Designing an antibody Fv against a LysR-family regulator

The surface covered by this antibody Fv was a run of strand and loop, bearing both charged and hydrophobic side chains, and a helical patch beside it. It belongs to a LysR-family transcriptional regulator from Faecalitalea cylindroides, of which the sequence here may be one domain.

Target: MDIDRCRALIYAIDTGSLFAAAGKLNITTSGISKMMSTFEHDIGLKLLYRNRGGVISTKKCLDILPSIRQLVEQNEMCDK

Starting Fv: VH: EVQLQQSGPELVKPGASVKISCKASGYAVEYLIINWMKQSPEKSLEWIGEIYMRNGETTDNQKFKAKATLTVDKSSSTAYMQLKSLTSEDSAVYYCARRNLFYWGQGTSVTVSS VL: DIVLTQSPASLAVSLGQRATISCRASESVLLDDYDALQWYQQKPGQPPKVLIYAAEVLFSGVPARFSGSGSGTDFSLNIHPVEEDDIAMYFCQQGKKLPYTFGGGTKLEIK

Co-folded model of the target and the binder:
């Protein structure tokens, strides 16, 4: 599980915007869009619906999101 | 989290204009698309249009194109809706909302009195 | 425009029982890979509060006694068990096509 992809997913969900998440991570919008698509492909789960208002979480994403948040939190503690 | 704070109630005369504000606060507000809705007494909600905070681009419901004008002030992160040539049919509560209509302002009551 | 027709217009349910509200769309609200159909609760003097999005996904902080189902053109909101706090107006909204449109609403009362 790539920690950078987990972090990007959290930002996208919390803001509702891939553009906002890209800005927070200092990467391009096309970069974060591809990162999310490859993440979904690699784990075999649809995580985000995209629409006119931005992004929203799938039900599957909501099921795993607590574990993803915990993983990112643990990683940040270890980096200290 | 982004919060939406609307301007207060308006009591206006027929034929006048009114300008309602919707101030966005929080992170990444420039990427917001602000939607406007009208809720008349005993009627369903109606979508008026949307405006992108970043560049002021709008998409309007044709039903409201002659009635409502949407603008933004980027420096204050505030969206505006101006209603013109007011009649009693314009008396309603007006809402702004964002993020697929998941988050709504508190509403602004407009009363047009004869 | 996509017309959303709710039924019933008003519903009285005993505490602890099930309330079912229907929303029928004049055309499919399927947007790529999900149904762009939301359910809202509104109490007097308050803005609408989203309960369900994508037809079936429970919004954060909403009690699990609310659930949504359906696809394409036919959708339902279920409340079970019904509690006093559920006295409100309920309406559906489609987010597939502009202009976004709303159902006419259903008033839920406790009998």
């Amino acid at each position: 599980m790539d920690i950078d992809r987990c972090r990007a997913l959290i930002y996208a969900i919390d803001t509702g915007s891939l553009f906002a998440a890209a800005g927070k991570l200092n990467i391009t919008t096309s970069g974060i869009s591809k990162m999310m698509s490859t993440f979904e492909h690699d784990i075999g789960l649809k995580l985000l619906y995209r629409n006119r208002g931005g992004v929203i979480s799938t039900k599957k994403c909501l099921d795993i999101l607590p574990s993803i948040r915990q993983l990112v939190e643990q990683n940040e503690m270890c980096d200290k | 989290e982004v919060q939406l704070q609307q301007s207060g109630p308006e009591l206006v005369k027929p034929g006048a204009s009114v300008k309602i504000s919707c101030k966005a606060s929080g992170y990444a507000v420039e990427y917001l698309i602000i939607n406007w809705m009208k809720q008349s007494p005993e009627k369903s909600l109606e979508w008026i249009g949307e405006i992108y905070m970043r560049n002021g681009e709008t998409t309007d419901n044709q039903k409201f194109k002659a009635k409502a004008t949407l603008t933004v002030d980027k420096s204050s992160s505030t969206a505006y809706m101006q209603l013109k040539s007011l009649t009693s049919e314009d008396s309603a509560v007006y809402y702004c909302a964002r993020r697929n209509l998941f988050y709504w302002g508190q509403g602004t009551s407009v009363t047009v009195s004869s | 425009d996509i017309v959303l027709t709710q039924s019933p217009a008003s519903l009285a349910v005993s505490l602890g029982q099930r309330a079912t509200i229907s929303c029928r769309a004049s055309e499919s609200v399927l947007l790529d890979d999900y149904d762009a159909l939301q359910w809202y609760q509104q109490k007097p003097g308050q803005p609408p509060k989203v309960l369900i999005y994508a037809a079936e996904v429970l919004f954060s902080g909403v009690p699990a006694r609310f659930s949504g189902s359906g696809s394409g053109t036919d959708f339902s909101l279920n409340i079970h068990p019904v509690e006093e706090d559920d006295i409100a107006m309920y309406f559906c909204q489609q987010g597939k096509k502009l202009p976004y449109t709303f159902g006419g609403g259903t008033k839920l009362e406790i009998k």

The structures and the effects of all mutations were computed, not measured. Numbering is sequential along each chain. Each variant was built on, and compared with, the best design so far, called the template.

Heavy-chain E50Q with light-chain L31S made for a much worse predicted binder. The glutamate had formed a salt bridge with target R52, and the leucine had rested against target N51. Glutamine keeps the shape of glutamate without its charge, a plausible cost, but the variant could not be placed reliably enough to tell.

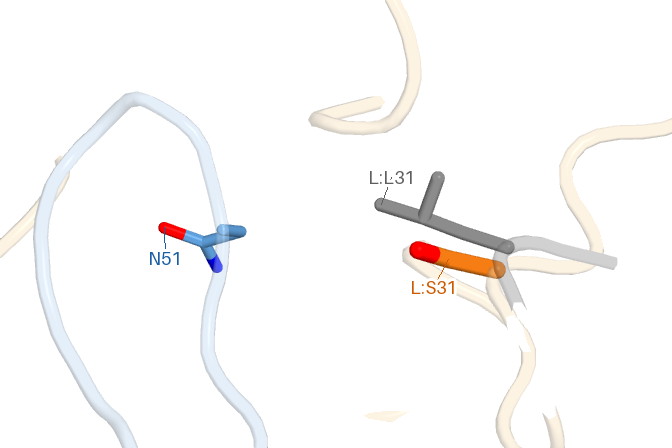
Light-chain L31S near target N51, with the old side chain gray, the new one orange and target residues blue. Only one of the repeated predictions is pictured each time, with dashes for its possible hydrogen bonds; the discussion ignores those that don't recur across predictions.

With light-chain Y34F and Y53H, the Fv was predicted to fall far short of the template. Y34 had lain against target Y49 and I56 and hydrogen-bonded to N51. Y53, a framework residue, had covered target I56 and S57 and bonded to the S57 backbone. Both mutations removed a phenolic hydroxyl, which may have mattered, though the resulting pose was uncertain.

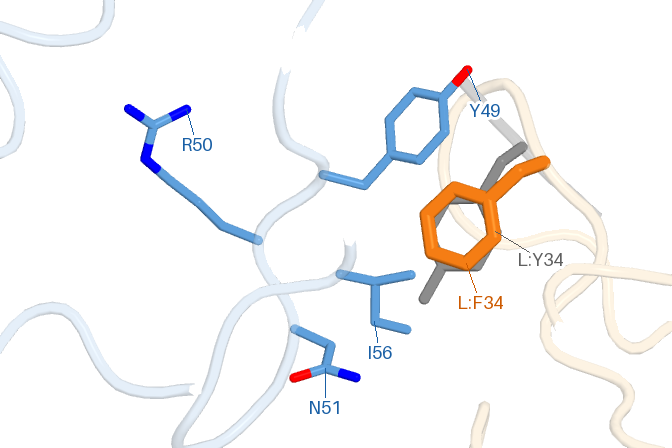
Light-chain Y34F with target Y49, N51 and I56.

As a result of light-chain Y34S and L98Y, much predicted affinity was lost. Serine offered a hydroxyl but no ring to reach across target Y49 and I56, while tyrosine added bulk where leucine had met target R52. No dependable complex emerged to distinguish these effects.

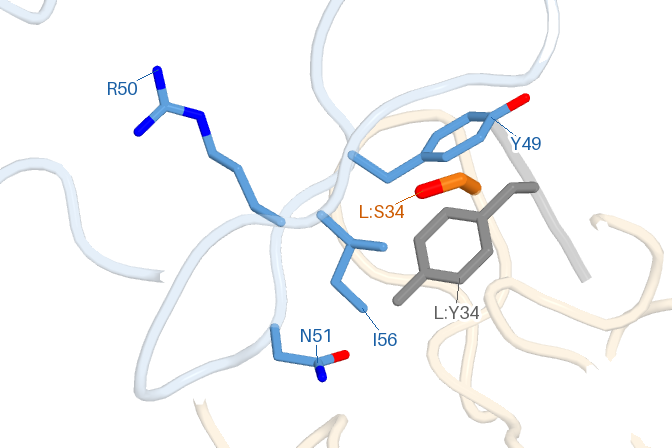
Light-chain Y34S with target Y49, N51 and I56.

Heavy-chain R99H with light-chain L31D and D32K strengthened predicted binding, and this variant became the template. The arginine had bonded to the backbone of target I13 and D14; histidine instead lay against G16 and G53 and bonded to their backbones. Glycines leave the main chain accessible, which may suit a compact polar ring. Light-chain D31 only grazed target N51, and K32 brushed R50, where the aspartate had made no lasting contact. None of the mutations could be credited alone.

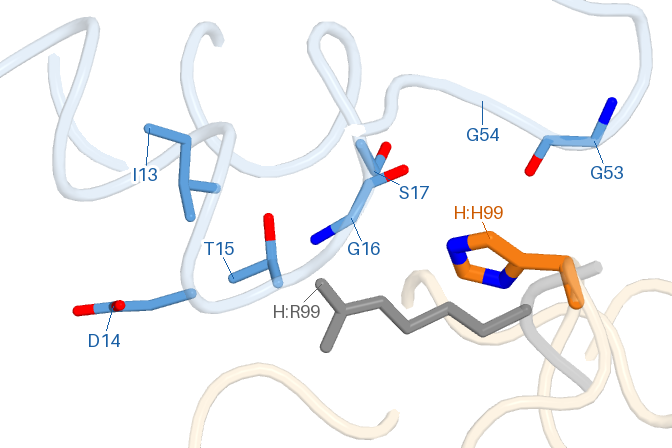
Heavy-chain R99H with target I13, D14, G16 and G53.

Heavy-chain Y31F with light-chain Y53D and L58R gave a far poorer predicted binder. Heavy-chain Y31 had rested on target F19 and A20, and light-chain L58 had skimmed L62. The variant had no trustworthy pose, but putting a short carboxylate in place of the ring over target I56 was the most suspicious change.

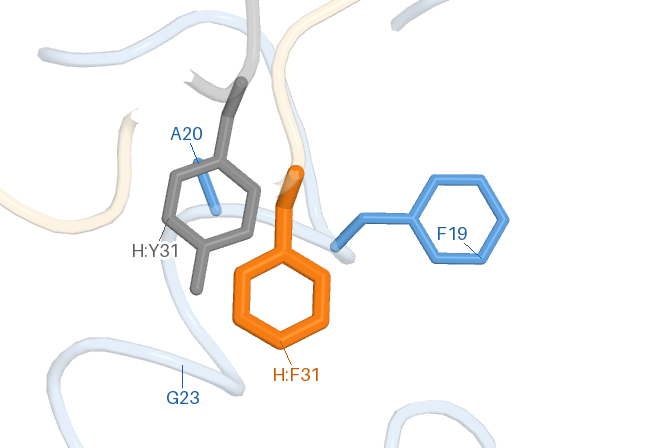
Heavy-chain Y31F with target F19, A20 and G23.

Carrying heavy-chain E50V, T59I and N100R, the Fv badly underperformed the template in prediction. Valine gave up the salt bridge to target R52, and light-chain L98 also lost hold of that arginine, although heavy-chain I59 now leaned on it. Heavy-chain R100 kept the hydrogen bond to target N51 but lay against G53 instead of I56. Hydrophobic contact may have been a poor substitute for a countercharge at R52.

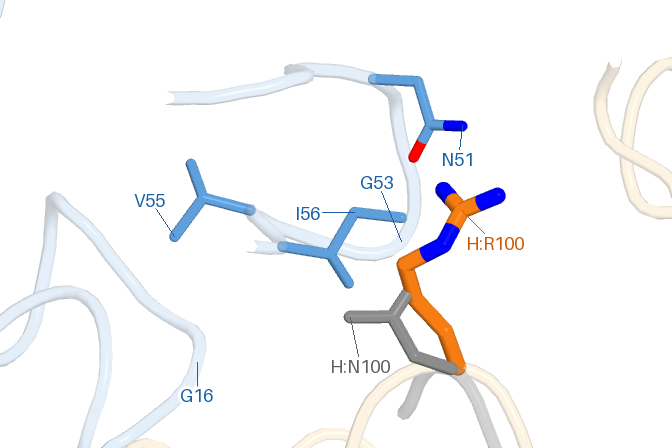
Heavy-chain N100R with target N51, G53 and I56.

After heavy-chain A28V and light-chain Y34W and Y53W, expected affinity dropped sharply. The alanine had only grazed target T15 and A20, whereas both tyrosines had combined packing with hydrogen bonding. Tryptophan is larger and places its donor differently, so it may have fitted poorly around target I56, but the model offered no firm pose.

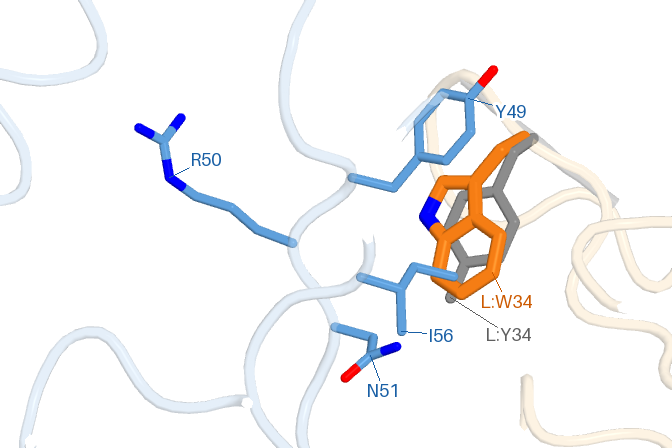
Light-chain Y34W, laid onto the earlier design's pose, with target Y49, N51 and I56.

Heavy-chain Y31N with light-chain Y34G and L58A greatly weakened predicted binding. These mutations removed the ring on target F19 and A20, the ring on Y49 and I56, and the side chain that skimmed L62. So much lost surface could explain the result, though the new contacts could not be established.

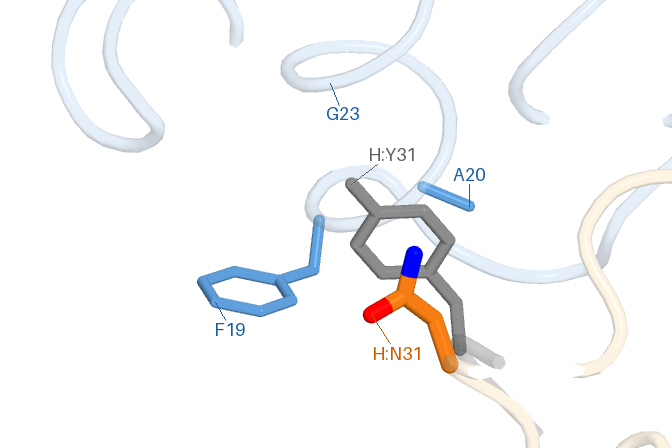
Heavy-chain Y31N, laid onto the earlier design's pose, with target F19, A20 and G23.

Heavy-chain Y27W with light-chain D31N and L98I left an essentially unchanged predicted binder, and the template stayed. Tryptophan kept the tyrosine's contacts with target T15 and K24 and added Y11. Light-chain N31 remained marginal, I98 met target R52 as leucine had, and heavy-chain N100 gained a bond to the target V55 backbone. The extra contacts brought no evident benefit.

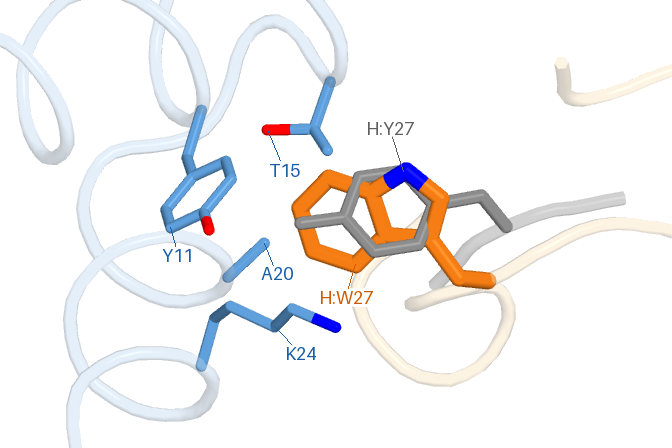
Heavy-chain Y27W with target Y11, T15 and K24.

With heavy-chain H99G and N100H, the Fv was predicted to perform far below the template. H100 kept the bond to target N51, bonded to the G16 and V55 backbones, and lay along G54 to I56. Glycine, however, surrendered the contacts H99 had made with target G16 and G53, and may have loosened CDR-H3. A well-connected histidine one position along apparently did not compensate.

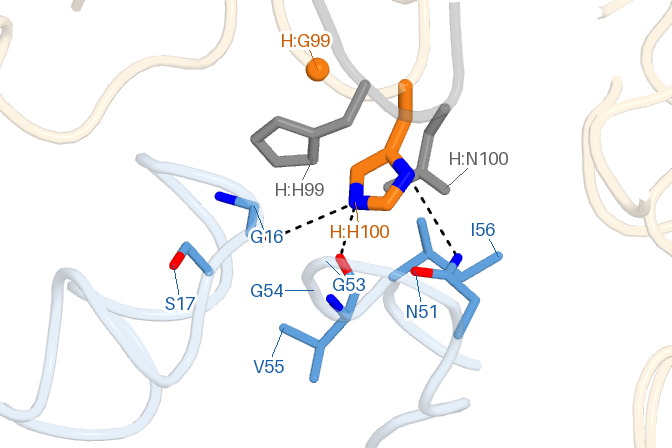
Heavy-chain H99G and N100H with target G16, N51, G53, V55 and I56.

Light-chain Y34I and L58I cost a great deal of predicted affinity. I34 still met target Y49 and I56 but could not hydrogen-bond to N51, and neighboring light-chain D33 lost both its salt bridge to target K46 and its contact with Y49. I58 skimmed target L62 as before. Heavy-chain R98 gained a bond to the target D14 backbone and light-chain Y53 reached L62, but the disruption in CDR-L1 seemed to outweigh this.

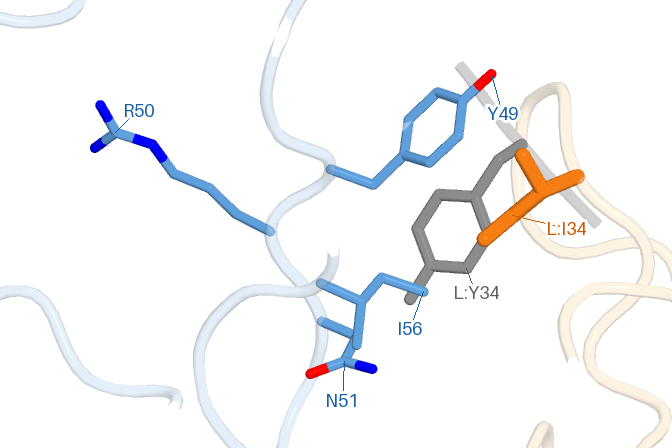
Light-chain Y34I with target Y49, N51 and I56.

Heavy-chain Y31H with light-chain L58I left predicted binding about the same, and neither was kept. Histidine rested on target F19 and A20 as tyrosine had, and I58 stayed peripheral. Since L58I was tolerated here, Y34I was the likelier cause of the preceding loss.

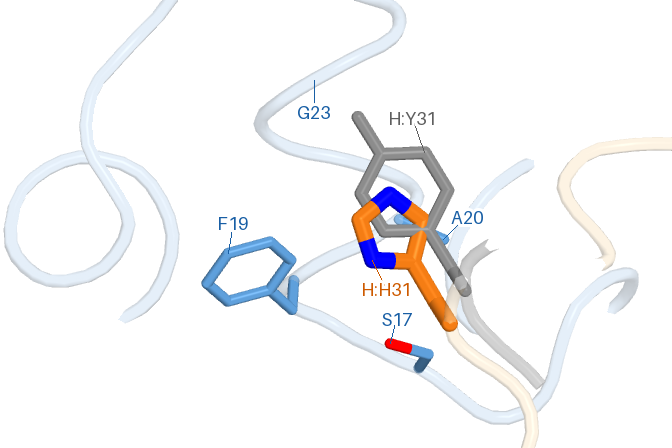
Heavy-chain Y31H with target F19, A20 and G23.

Heavy-chain Y27F and Y52N made for a better predicted binder, which became the template. Phenylalanine retained target T15 and K24 and reached Y11, while asparagine gave up a faint contact with R52. Nearby, heavy-chain A28 settled against target K24, E30 formed a salt bridge with it, and Y31 reached G23. Tryptophan had also reached Y11 without a gain, so closer seating of CDR-H1 was the likelier explanation, whichever mutation caused it.

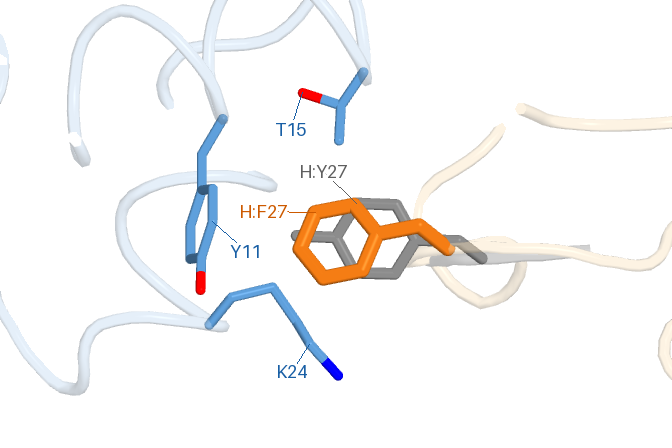
Heavy-chain Y27F with target Y11, T15 and K24.

With heavy-chain N100Q and light-chain V57I, the Fv was predicted to outperform the template and replaced it. Glutamine preserved the hydrogen bond to target N51 but traded contacts with V55 and I56 for G53. The larger isoleucine added target T58 to the valine's contact with K59. Light-chain K32 gained a bond to the target R50 backbone, while heavy-chain R98 lost its bonds to the D14 and T15 backbones. A better fit along the strands and loop may have outweighed those losses.

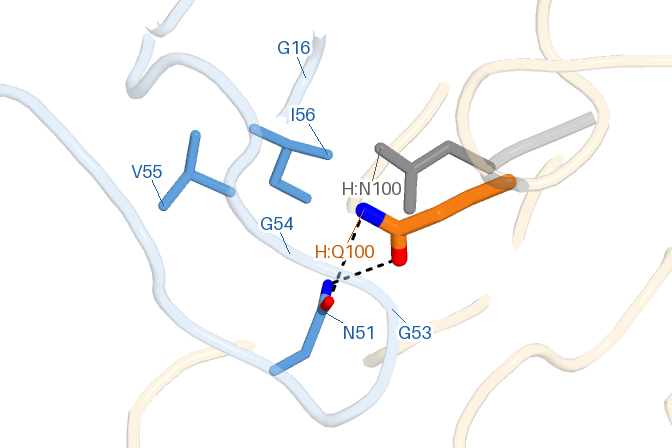
Heavy-chain N100Q with target N51, G53, V55 and I56.

As a result of heavy-chain E50D and light-chain L58Y and L98R, predicted affinity fell, and the template was retained. Aspartate, presumably too short, lost the salt bridge to target R52, while light-chain R98 put a like charge beside it. Light-chain Y100 and K32 lost their bonds to target R52 and the R50 backbone, and Y58 still only skimmed L62. Poorer electrostatics around R52 offered the simplest reading.

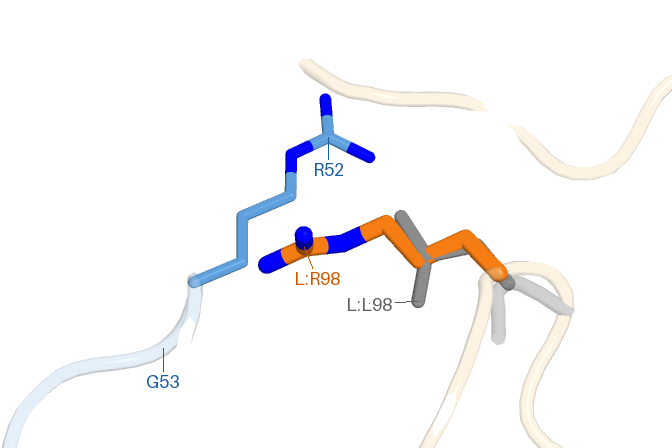
Light-chain L98R with target R52 and G53.

The best design carried heavy-chain Y27F, Y52N, R99H and N100Q and light-chain L31D, D32K and V57I. Its interface was modelled with confidence, and it was predicted to bind far better than the starting Fv.

Final Fv: VH: EVQLQQSGPELVKPGASVKISCKASGFAVEYLIINWMKQSPEKSLEWIGEINMRNGETTDNQKFKAKATLTVDKSSSTAYMQLKSLTSEDSAVYYCARHQLFYWGQGTSVTVSS VL: DIVLTQSPASLAVSLGQRATISCRASESVLDKDYDALQWYQQKPGQPPKVLIYAAEILFSGVPARFSGSGSGTDFSLNIHPVEEDDIAMYFCQQGKKLPYTFGGGTKLEIK

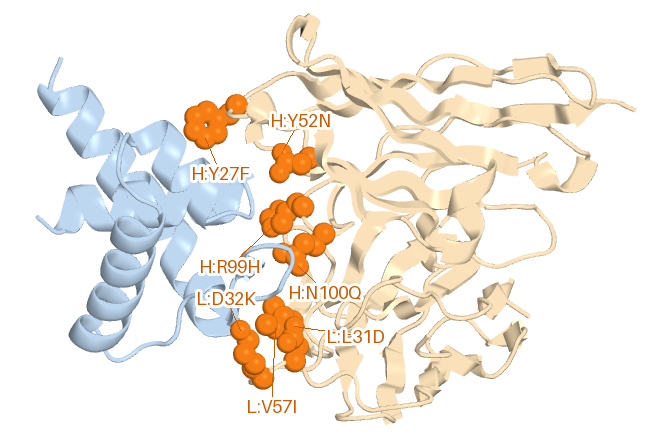
The final complex, with the target pale blue, the binder pale orange and side chains that differ from the start as orange spheres.

Bearing in mind that mutations were always tested in groups, the predictions favored tyrosines at light-chain 34 and 53, covering target Y49 and I56 and bonding to N51 and the S57 backbone. Around target R52 they favored glutamate at heavy-chain 50, with an aliphatic residue at light-chain 98 and tyrosine at light-chain 100. In CDR-H3 they favored histidine at 99, against target G16, and an amide at 100 for N51. The helical patch suited rings at heavy-chain 27 and 31, with heavy-chain E30 pairing with target K24. Light-chain D33 paired with target K46, and isoleucine at light-chain 57 covered T58 and K59.

The changes to avoid were those that recurred or stood out in poorer predictions: replacing light-chain Y34 or Y53, neutralizing or shortening heavy-chain E50, removing the side chain at heavy-chain 99, and bringing positive charge up against target R52.